# Design review: a nanobody against FMN-dependent NADH-azoreductase

The target is FMN-dependent NADH-azoreductase from Eubacteriales.

Target sequence: MKLLFINSCVRAESRTLQLCRAYMEGLQKEWTIQEVDLQKESLMPYTEQMLEKRAADIQNHDYSAPGFQYAREFALADAVLIGAPYWDLSFPSSLKVYFEHICVNGITFRYSEAGLPVPMCRARELMYITTCGGYIGERNSADQYIRDLCGMFGIGKVRFFAAEGLDIAENNAALIMAGAKNELSKL

Starting nanobody, numbered sequentially along the chain: QVQLQESGGGLVQAGGSLRLSCAASGRTFFIFYVGWFRQAPGKEREFVAAISWRSGRTYDADSVKGRFAISRDNAKNTVYLQMNSLKPEDTAVYYCAAQIVRSTVTPAENYQYWGQGTQVTVSS

A model of the two together, with the target as the first chain:
């Protein structure tokens, strides 16, 4: 089975990346991991010219076009892992750009006759892992956005884990991280 | 590890009240939900109520709404289930459970840690 690991972590010593590795180590028996390291990808926000090419490729049913590489990879994954630090009440902007490149009519979803999205992805589960300096609270727009996308893709089992409070003076960040890694490796 | 210990079960007559306690210890920092489930003989484990560890927001199964109330004492790392207007059909083993990986609140499979259970018996 193929796990698509979407890595939006920026720093080499990313705490979020450390947690993702702990989670993946617990899964290694049955999973082949394909990483998309957004720091190494040449993804750009859409320009007008890029949108025109995308529209033309979709109209011509040219789903093999190079610009659809990420959408094809996402659609064929058996499960998804997203690693994204909690930045500005959300996730890093590179992840939003990635999402824009994978939401492709004809690859990851299609429209029914009634104009409603119909899933085209294989994955049935997604894990979203984050780290946060403070506390996120009950309302989490990043988690909700990812859950809404999973609804369009047909991914029914959506899980979220956060290691919070890493910059709170009263907390022991090293102890929090060690505990989080231990919990994630057991899943 | 999270350890959960239930207490407060017992025999009570119909119409009576009982309060269950769930004391959490160990690695409690990551707890997101604490839930109560119950299992009657020959039946599947069913969701009763849950509470968000940090915010105190509560969730109740329809079968117990208005009769059971879940609460938390932050200082004691303890969750309570106040059960009022008890009926014979409330007879079950009651389990405390903790969810550290957030998902939907009601499926038992979304909870990673479980207590050993406490028996509640409601006589007619």
């Amino acid at each position: 089975m193929k796990l698509l690991f979407i890595n939006s972590c920026v720093r080499a010593e990313s705490r979020t990346l450390q947690l993702c590795r702990a989670y993946m180590e617990g899964l290694q028996k049955e999973w082949t991991i394909q990483e998309v390291d957004l720091q190494k990808e040449s993804l750009m926000p859409y320009t007008e010219q890029m949108l025109e090419k995308r529209a033309a490729d979709i109209q011509n049913h040219d789903y093999s076009a190079p610009g659809f590489q990420y959408a094809r990879e996402f659609a064929l994954a058996d499960a998804v892992l997203i690693g994204a630090p909690y930045w500005d009440l959300s996730f890093p902007s590179s992840l939003k750009v990635y999402f824009e490149h994978i939401c492709v009519n004809g690859i990851t979803f299609r429209y029914s006759e009634a104009g409603l999205p119909v899933p085209m992805c294989r994955a049935r589960e997604l894990m979203y892992i984050t780290t946060c300096g403070g506390y996120i609270g009950e309302r989490n727009s990043a988690d909700q956005y990812i859950r809404d996308l999973c609804g369009m893709f047909g991914i029914g089992k959506v899980r979220f884990f956060a290691a919070e409070g890493l910059d709170i003076a009263e907390n022991n960040a090293a102890l929090i991280m060690a505990g989080a890694k231990n919990e994630l490796s057991k899943l | 590890q999270v350890q959960l210990q239930e207490s407060g079960g017992g025999l009570v007559q119909a119409g009576g009240s009982l309060r269950l306690s769930c004391a959490a210890s160990g690695r409690t920092f990551f707890i997101f939900y604490v839930g109560w489930f119950r299992q009657a003989p020959g039946k599947e484990r069913e969701f009763v109520a849950a509470i968000s560890w940090r915010s105190g927001r509560t969730y109740d199964a329809d079968s117990v709404k208005g009769r059971f109330a879940i609460s938390r004492d932050n200082a004691k790392n303890t969750v309570y289930l106040q059960m009022n207007s008890l009926k014979p059909e409330d007879t079950a083993v009651y389990y405390c459970a903790a969810q550290i990986v957030r998902s939907t609140v009601t499926p038992a499979e979304n909870y990673q840690y479980w207590g050993q259970g406490t028996q509640v018996t409601v006589s007619s």

All structures and binding effects described here are computed, and none has been measured.

## 1. Y to F at position 113

The first substitution removes the hydroxyl from Y113 in the binder's CDR3, a residue that lies against target E183 and hydrogen-bonds to it. In terms of predicted binding, this makes the binder inferior to the parent sequence, here the starting nanobody.

F113 only grazes E183, and binder R27 also loses its hydrogen bond to target N182. The hydroxyl probably holds this side of the binder against the target helix, so Y113 stays.

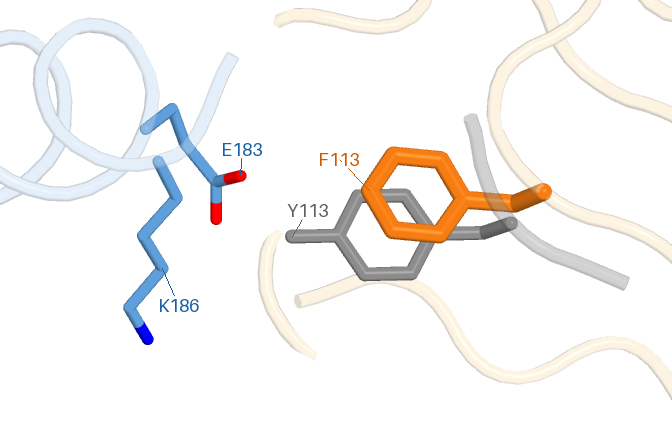
Y to F at position 113 beside target E183 and K186, with the old side chain in gray, the new one in orange and target residues in blue. Here and below, any dashes link polar atoms that lie close in one sampled model; a bond that most other predictions lack is treated as absent in the text.

## 2. Y to D at position 33

This design puts a small acid in place of Y33, a CDR1 residue with no persistent target contact. The variant is expected to show weaker binding than the parent sequence.

D33 makes no lasting contact either, although binder F32 now meets target F160. The contacts do not explain the loss. The tyrosine may support the binder's own loops, and it is retained.

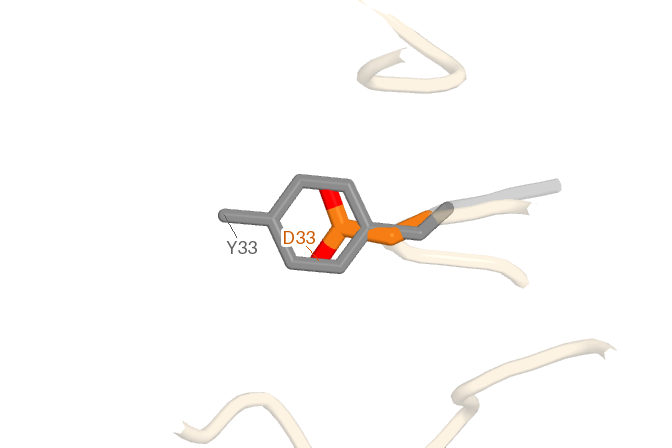
Y to D at position 33, with no target residue near enough to draw.

## 3. F to E at position 32 and S to D at position 103

In the parent sequence, F32 in CDR1 brushes target E138, and S103 in CDR3 hydrogen-bonds to the backbone of target V158. With both replaced by acids, the model expects binding to rise.

D103 forms a salt bridge with target K157 and rests against target R159, while E32 sits near a like charge, target E164. Binder I100 gains contact with target F161, binder S52 and S55 lose their hydrogen bonds to E138, and binder R27 stops packing against target E183. An acid beside two basic strand residues is a plausible source of the gain, but this design cannot separate the substitutions. Both are carried forward.

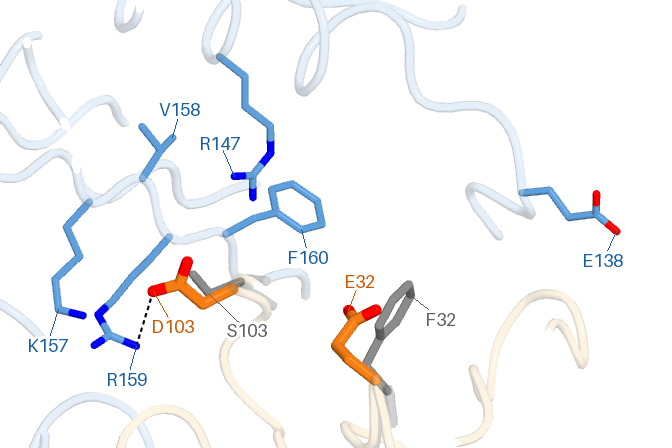
F to E at position 32 and S to D at position 103, with target E138, R147, K157, V158, R159 and F160.

## 4. R to Y at position 27

R27 in CDR1 lies along the target helix, where it touches G179, hydrogen-bonds to N182 and forms a salt bridge with E183, close to the like charge of K186. Substituting tyrosine lowers the predicted affinity.

Y27 keeps only the G179 contact. The ring apparently offers too little to replace two polar interactions, and R27 remains in the parent sequence.

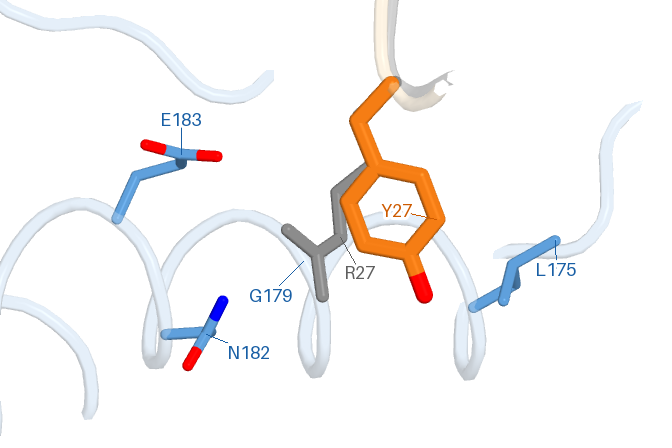
R to Y at position 27, with target L175, G179, N182 and E183.

## 5. F to G at position 29

F29 in CDR1 rests against target I176. When glycine is introduced here, binding is predicted to improve.

G29 has no stable target contact, and binder R27 loses its hydrogen bond to target N182, so the contacts do not account for the gain. Removing the ring or freeing the backbone may let CDR1 settle more comfortably. G29 joins the parent sequence.

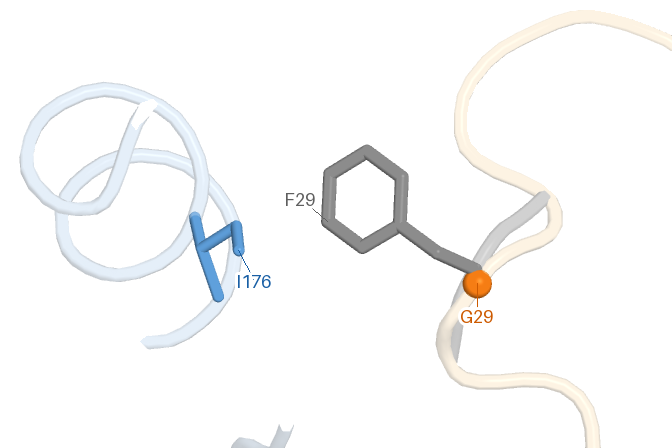
F to G at position 29, with target I176.

## 6. R to H at position 54

R54 in CDR2 forms a salt bridge with target E164. In terms of modelled binding, histidine here makes the binder far inferior to the parent sequence.

H54 does not engage the target. Binder F30 also loses contact with target A163, while binder S55 regains a hydrogen bond to target E138. Histidine is shorter and mostly neutral, so it probably lacks both the reach and the charge to pair with E164. R54 is kept.

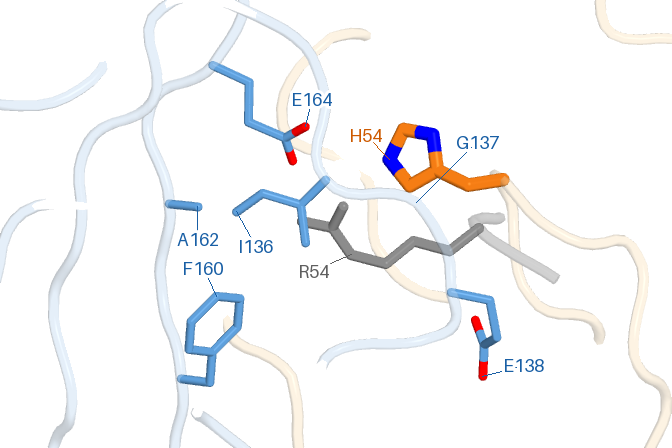
R to H at position 54, with target I136, G137, E138, F160, A162 and E164.

## 7. D to Q at position 103

Binder D103 pairs with target K157 and lies against target R159. The glutamine variant is expected to bind much more weakly than the parent sequence.

No reliable bound arrangement emerges, so its contacts cannot be read. Losing the negative charge probably matters, and the extra length may add to the cost. The substitution is dropped.

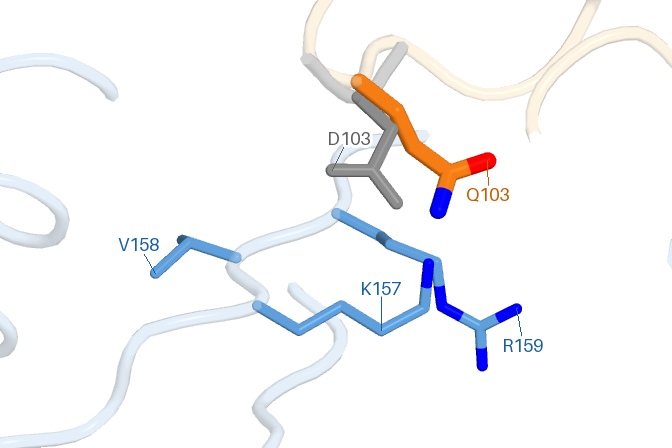
D to Q at position 103, overlaid on the parent's pose, with target K157, V158 and R159.

## 8. I to W at position 100

I100 in CDR3 sits against target F161 and E183, where a strand meets the helix. For tryptophan at this position, the model expects binding to fall sharply.

The variant cannot be placed on the target with confidence. A reasonable inference is that the indole is too bulky for the space that isoleucine occupies. I100 stays.

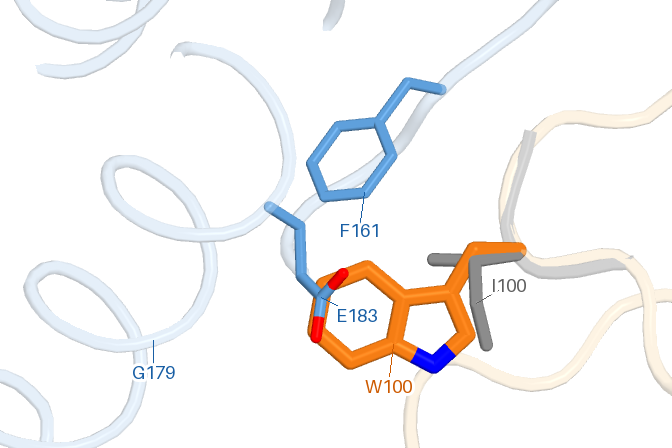
I to W at position 100, overlaid on the parent's pose, with target F161, G179 and E183.

## 9. S to K at position 55 and V to L at position 101

S55 in CDR2 touches target E138, and V101 in CDR3 nestles among target M127, R159 and L187. Together, the two substitutions greatly lower the predicted affinity.

K55 stays against E138 and hydrogen-bonds to its backbone, L101 adds target F161 to the valine's contacts, and binder R102 gains a backbone hydrogen bond to target R147. However, binder I100 loses F161, and binder F30 loses target A163 and E183. The larger leucine may displace neighboring packing, though the lysine could equally be responsible. Neither is carried forward.

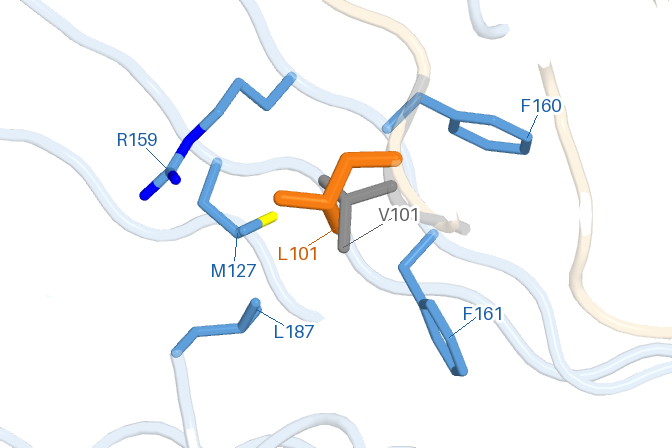
V to L at position 101, with target M127, R159, F160, F161 and L187.

## 10. E to N at position 32

In the current parent sequence, binder E32 makes only glancing contact with target F160. When asparagine is introduced, predicted binding is greatly weakened.

N32 has no persistent contact. Binder S52 and S55 gain hydrogen bonds to target E138, and binder R102 gains a backbone hydrogen bond to target R147, so the contacts leave the loss unexplained. Glutamate may contribute through longer-range electrostatics or loop shape, and it is retained.

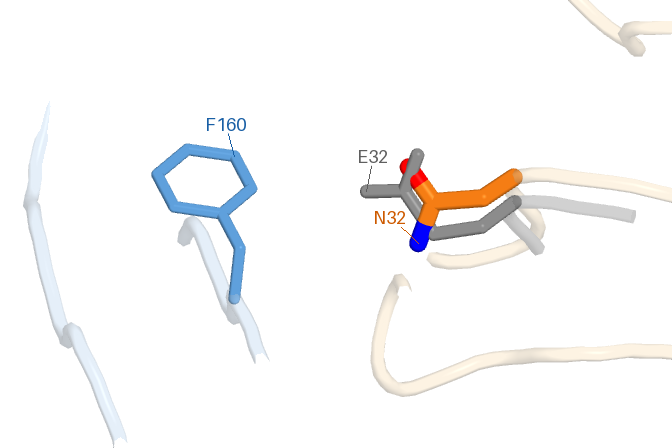
E to N at position 32, with target F160.

## 11. R to H at position 54 and D to R at position 103

Binder R54 pairs with target E164, while binder D103 pairs with target K157 and touches target R159. In terms of predicted binding, replacing both makes the binder far inferior to the parent sequence.

The model finds no dependable pose. Arginine at 103 would presumably be repelled by K157 and R159, but H54 alone is already very costly in design 6, so the arginine's share is unknown. Both substitutions are discarded.

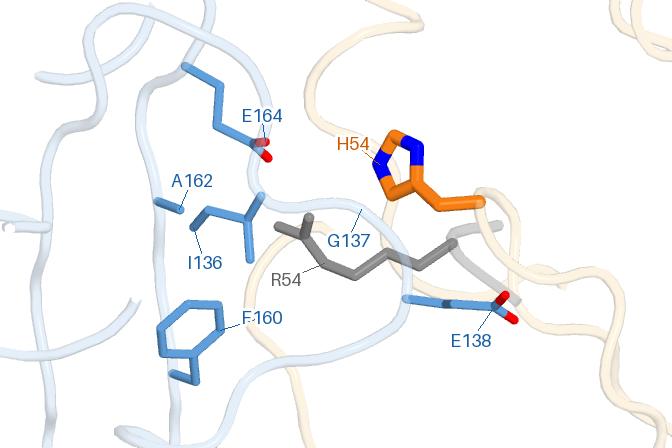
R to H at position 54, overlaid on the parent's pose, with target I136, G137, E138, F160, A162 and E164.

## 12. R to Y at position 27, alongside G29

The substitution from design 4 is now made in a parent sequence carrying G29, where binder R27 touches only target G179. This variant is expected to show stronger binding than the parent sequence.

Y27 lies against target I176, the residue that binder F29 contacts in earlier designs. The reversal likely reflects context: the arginine now has no steady polar bonds to give up, and the tyrosine can use a hydrophobic surface vacated by F29. Y27 is carried forward.

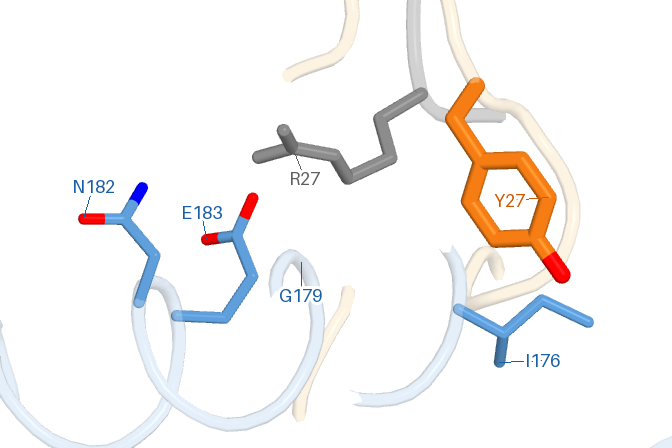
R to Y at position 27, with target I176, G179, N182 and E183.

## 13. S to A at position 55 and I to F at position 100

Binder S55 now only skims target E138, and binder I100 rests against target E183. For this pair of substitutions, the model expects binding to fall steeply.

A55 contacts E138, F100 contacts E183, and binder E32 gains packing against target F160, none of which explains the drop. A poor fit for aromatic rings at 100 would agree with design 8, but the lost serine hydroxyl may also matter. The parent sequence is unchanged.

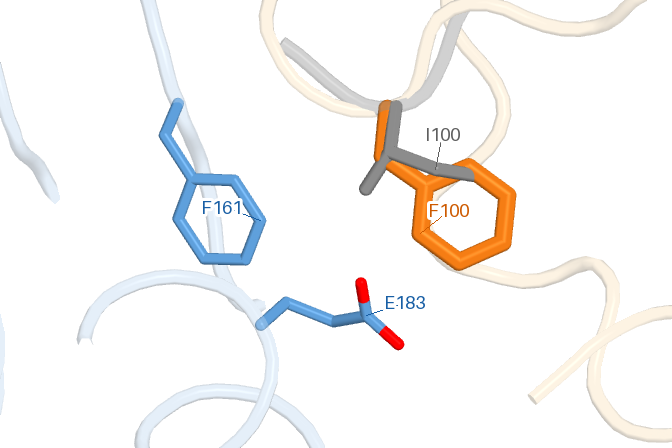
I to F at position 100, with target F161 and E183.

## 14. D to N at position 103

Binder D103 lies against target K157 and R159 and forms a salt bridge with the lysine. Substituting asparagine, a neutral residue of similar size, lowers the computed affinity.

N103 keeps the R159 contact but loses K157 entirely. Because the shape changes so little, the result points to charge as the useful feature. D103 stays.

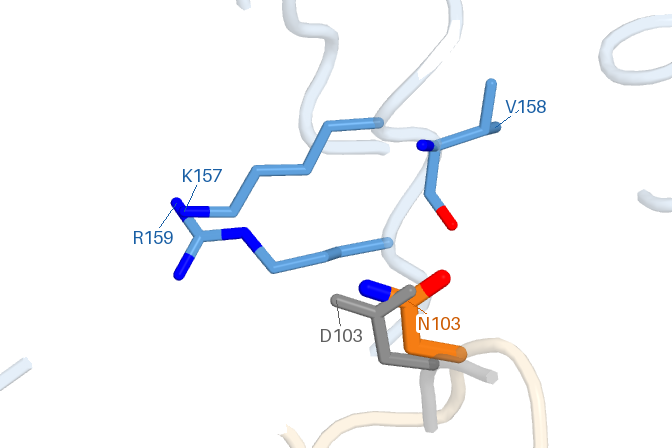
D to N at position 103, with target K157, V158 and R159.

## 15. Y to W at position 113

Binder Y113 now hydrogen-bonds to both E183 and K186 on the target helix, and leans against E183. When tryptophan is introduced, binding is predicted to weaken.

W113 preserves both interactions with E183 but loses the bond to K186, and binder F30 loses its E183 contact. A tyrosine hydroxyl can donate a hydrogen bond to glutamate and accept one from lysine, whereas the indole NH only donates and phenylalanine has neither group. This probably explains the preference for Y113, which is kept.

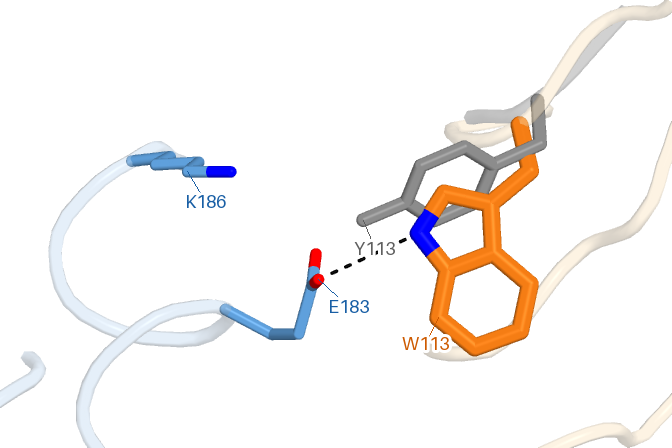
Y to W at position 113, with target E183 and K186.

## 16. D to I at position 103

This design places a branched hydrophobic residue at binder position 103, where aspartate touches target K157 and R159 and pairs with the lysine's charge. In terms of predicted binding, it is inferior to the parent sequence.

I103 touches both target residues, and binder R102 gains a backbone hydrogen bond to target R147, but the salt bridge is gone. Packing alone appears unable to replace the charge pair, so D103 is retained.

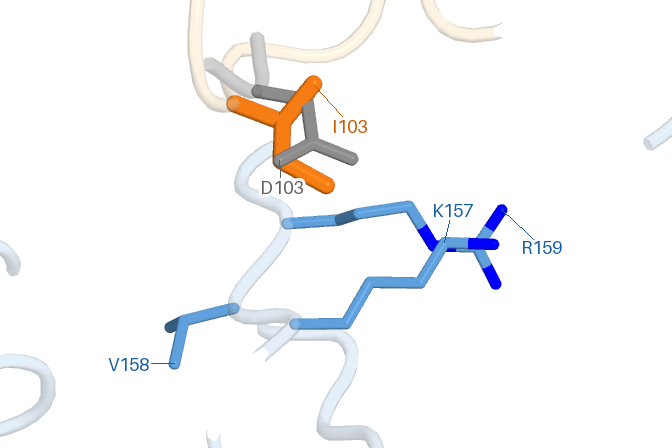
D to I at position 103, with target K157, V158 and R159.

## The resulting binder

Design 12 is the best overall, with a confidently modelled interface and predicted binding far better than that of the starting nanobody. It carries R to Y at position 27, F to G at position 29, F to E at position 32 and S to D at position 103.

Final sequence: QVQLQESGGGLVQAGGSLRLSCAASGYTGFIEYVGWFRQAPGKEREFVAAISWRSGRTYDADSVKGRFAISRDNAKNTVYLQMNSLKPEDTAVYYCAAQIVRDTVTPAENYQYWGQGTQVTVSS

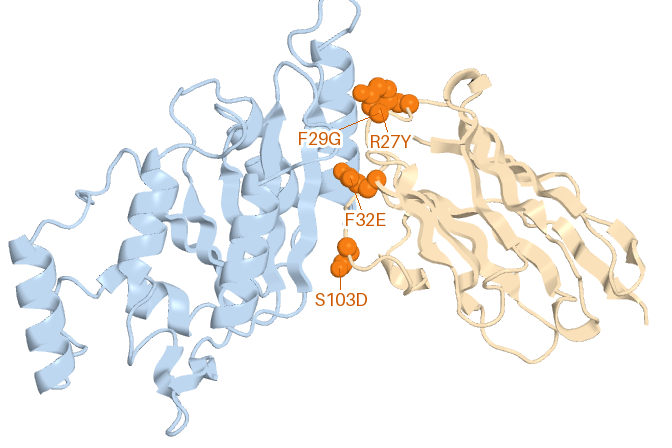
The whole final complex, with the target in pale blue, the binder in pale orange and the side chains that differ from the start as orange spheres.

## What this target wants from a binder

The predictions favor hydrophobic packing flanked by matched polar groups. Binder F30 covers target F161, A163 and the helix face from I176 to E183, while binder V101 sits among target M127, R159 and L187. Binder R102 pairs with target D143 and makes a backbone-to-backbone hydrogen bond with target F160. F30 and R102 are never substituted, so their importance is inferred from contacts alone.

The clearest polar preferences are aspartate at 103 for target K157, arginine at 54 for target E164, and tyrosine at 113 for target E183 and K186. Glutamate is strongly favored over asparagine at 32, for reasons the contacts do not reveal. Elsewhere in CDR1, the predictions favor glycine at 29 and tyrosine at 27 against target I176. That tyrosine helps only once F29 is gone, so a rejected substitution can merit another test after a neighbor changes.

The predictions argue against removing the charges at 32, 54 or 103, replacing Y33 with aspartate, or giving up the hydroxyl at 113. They also favor keeping the compact aliphatic residues I100 and V101, although among the larger replacements only W100 is tested alone. Added contacts are not enough to go on, since several designs gain hydrogen bonds and still lose predicted affinity.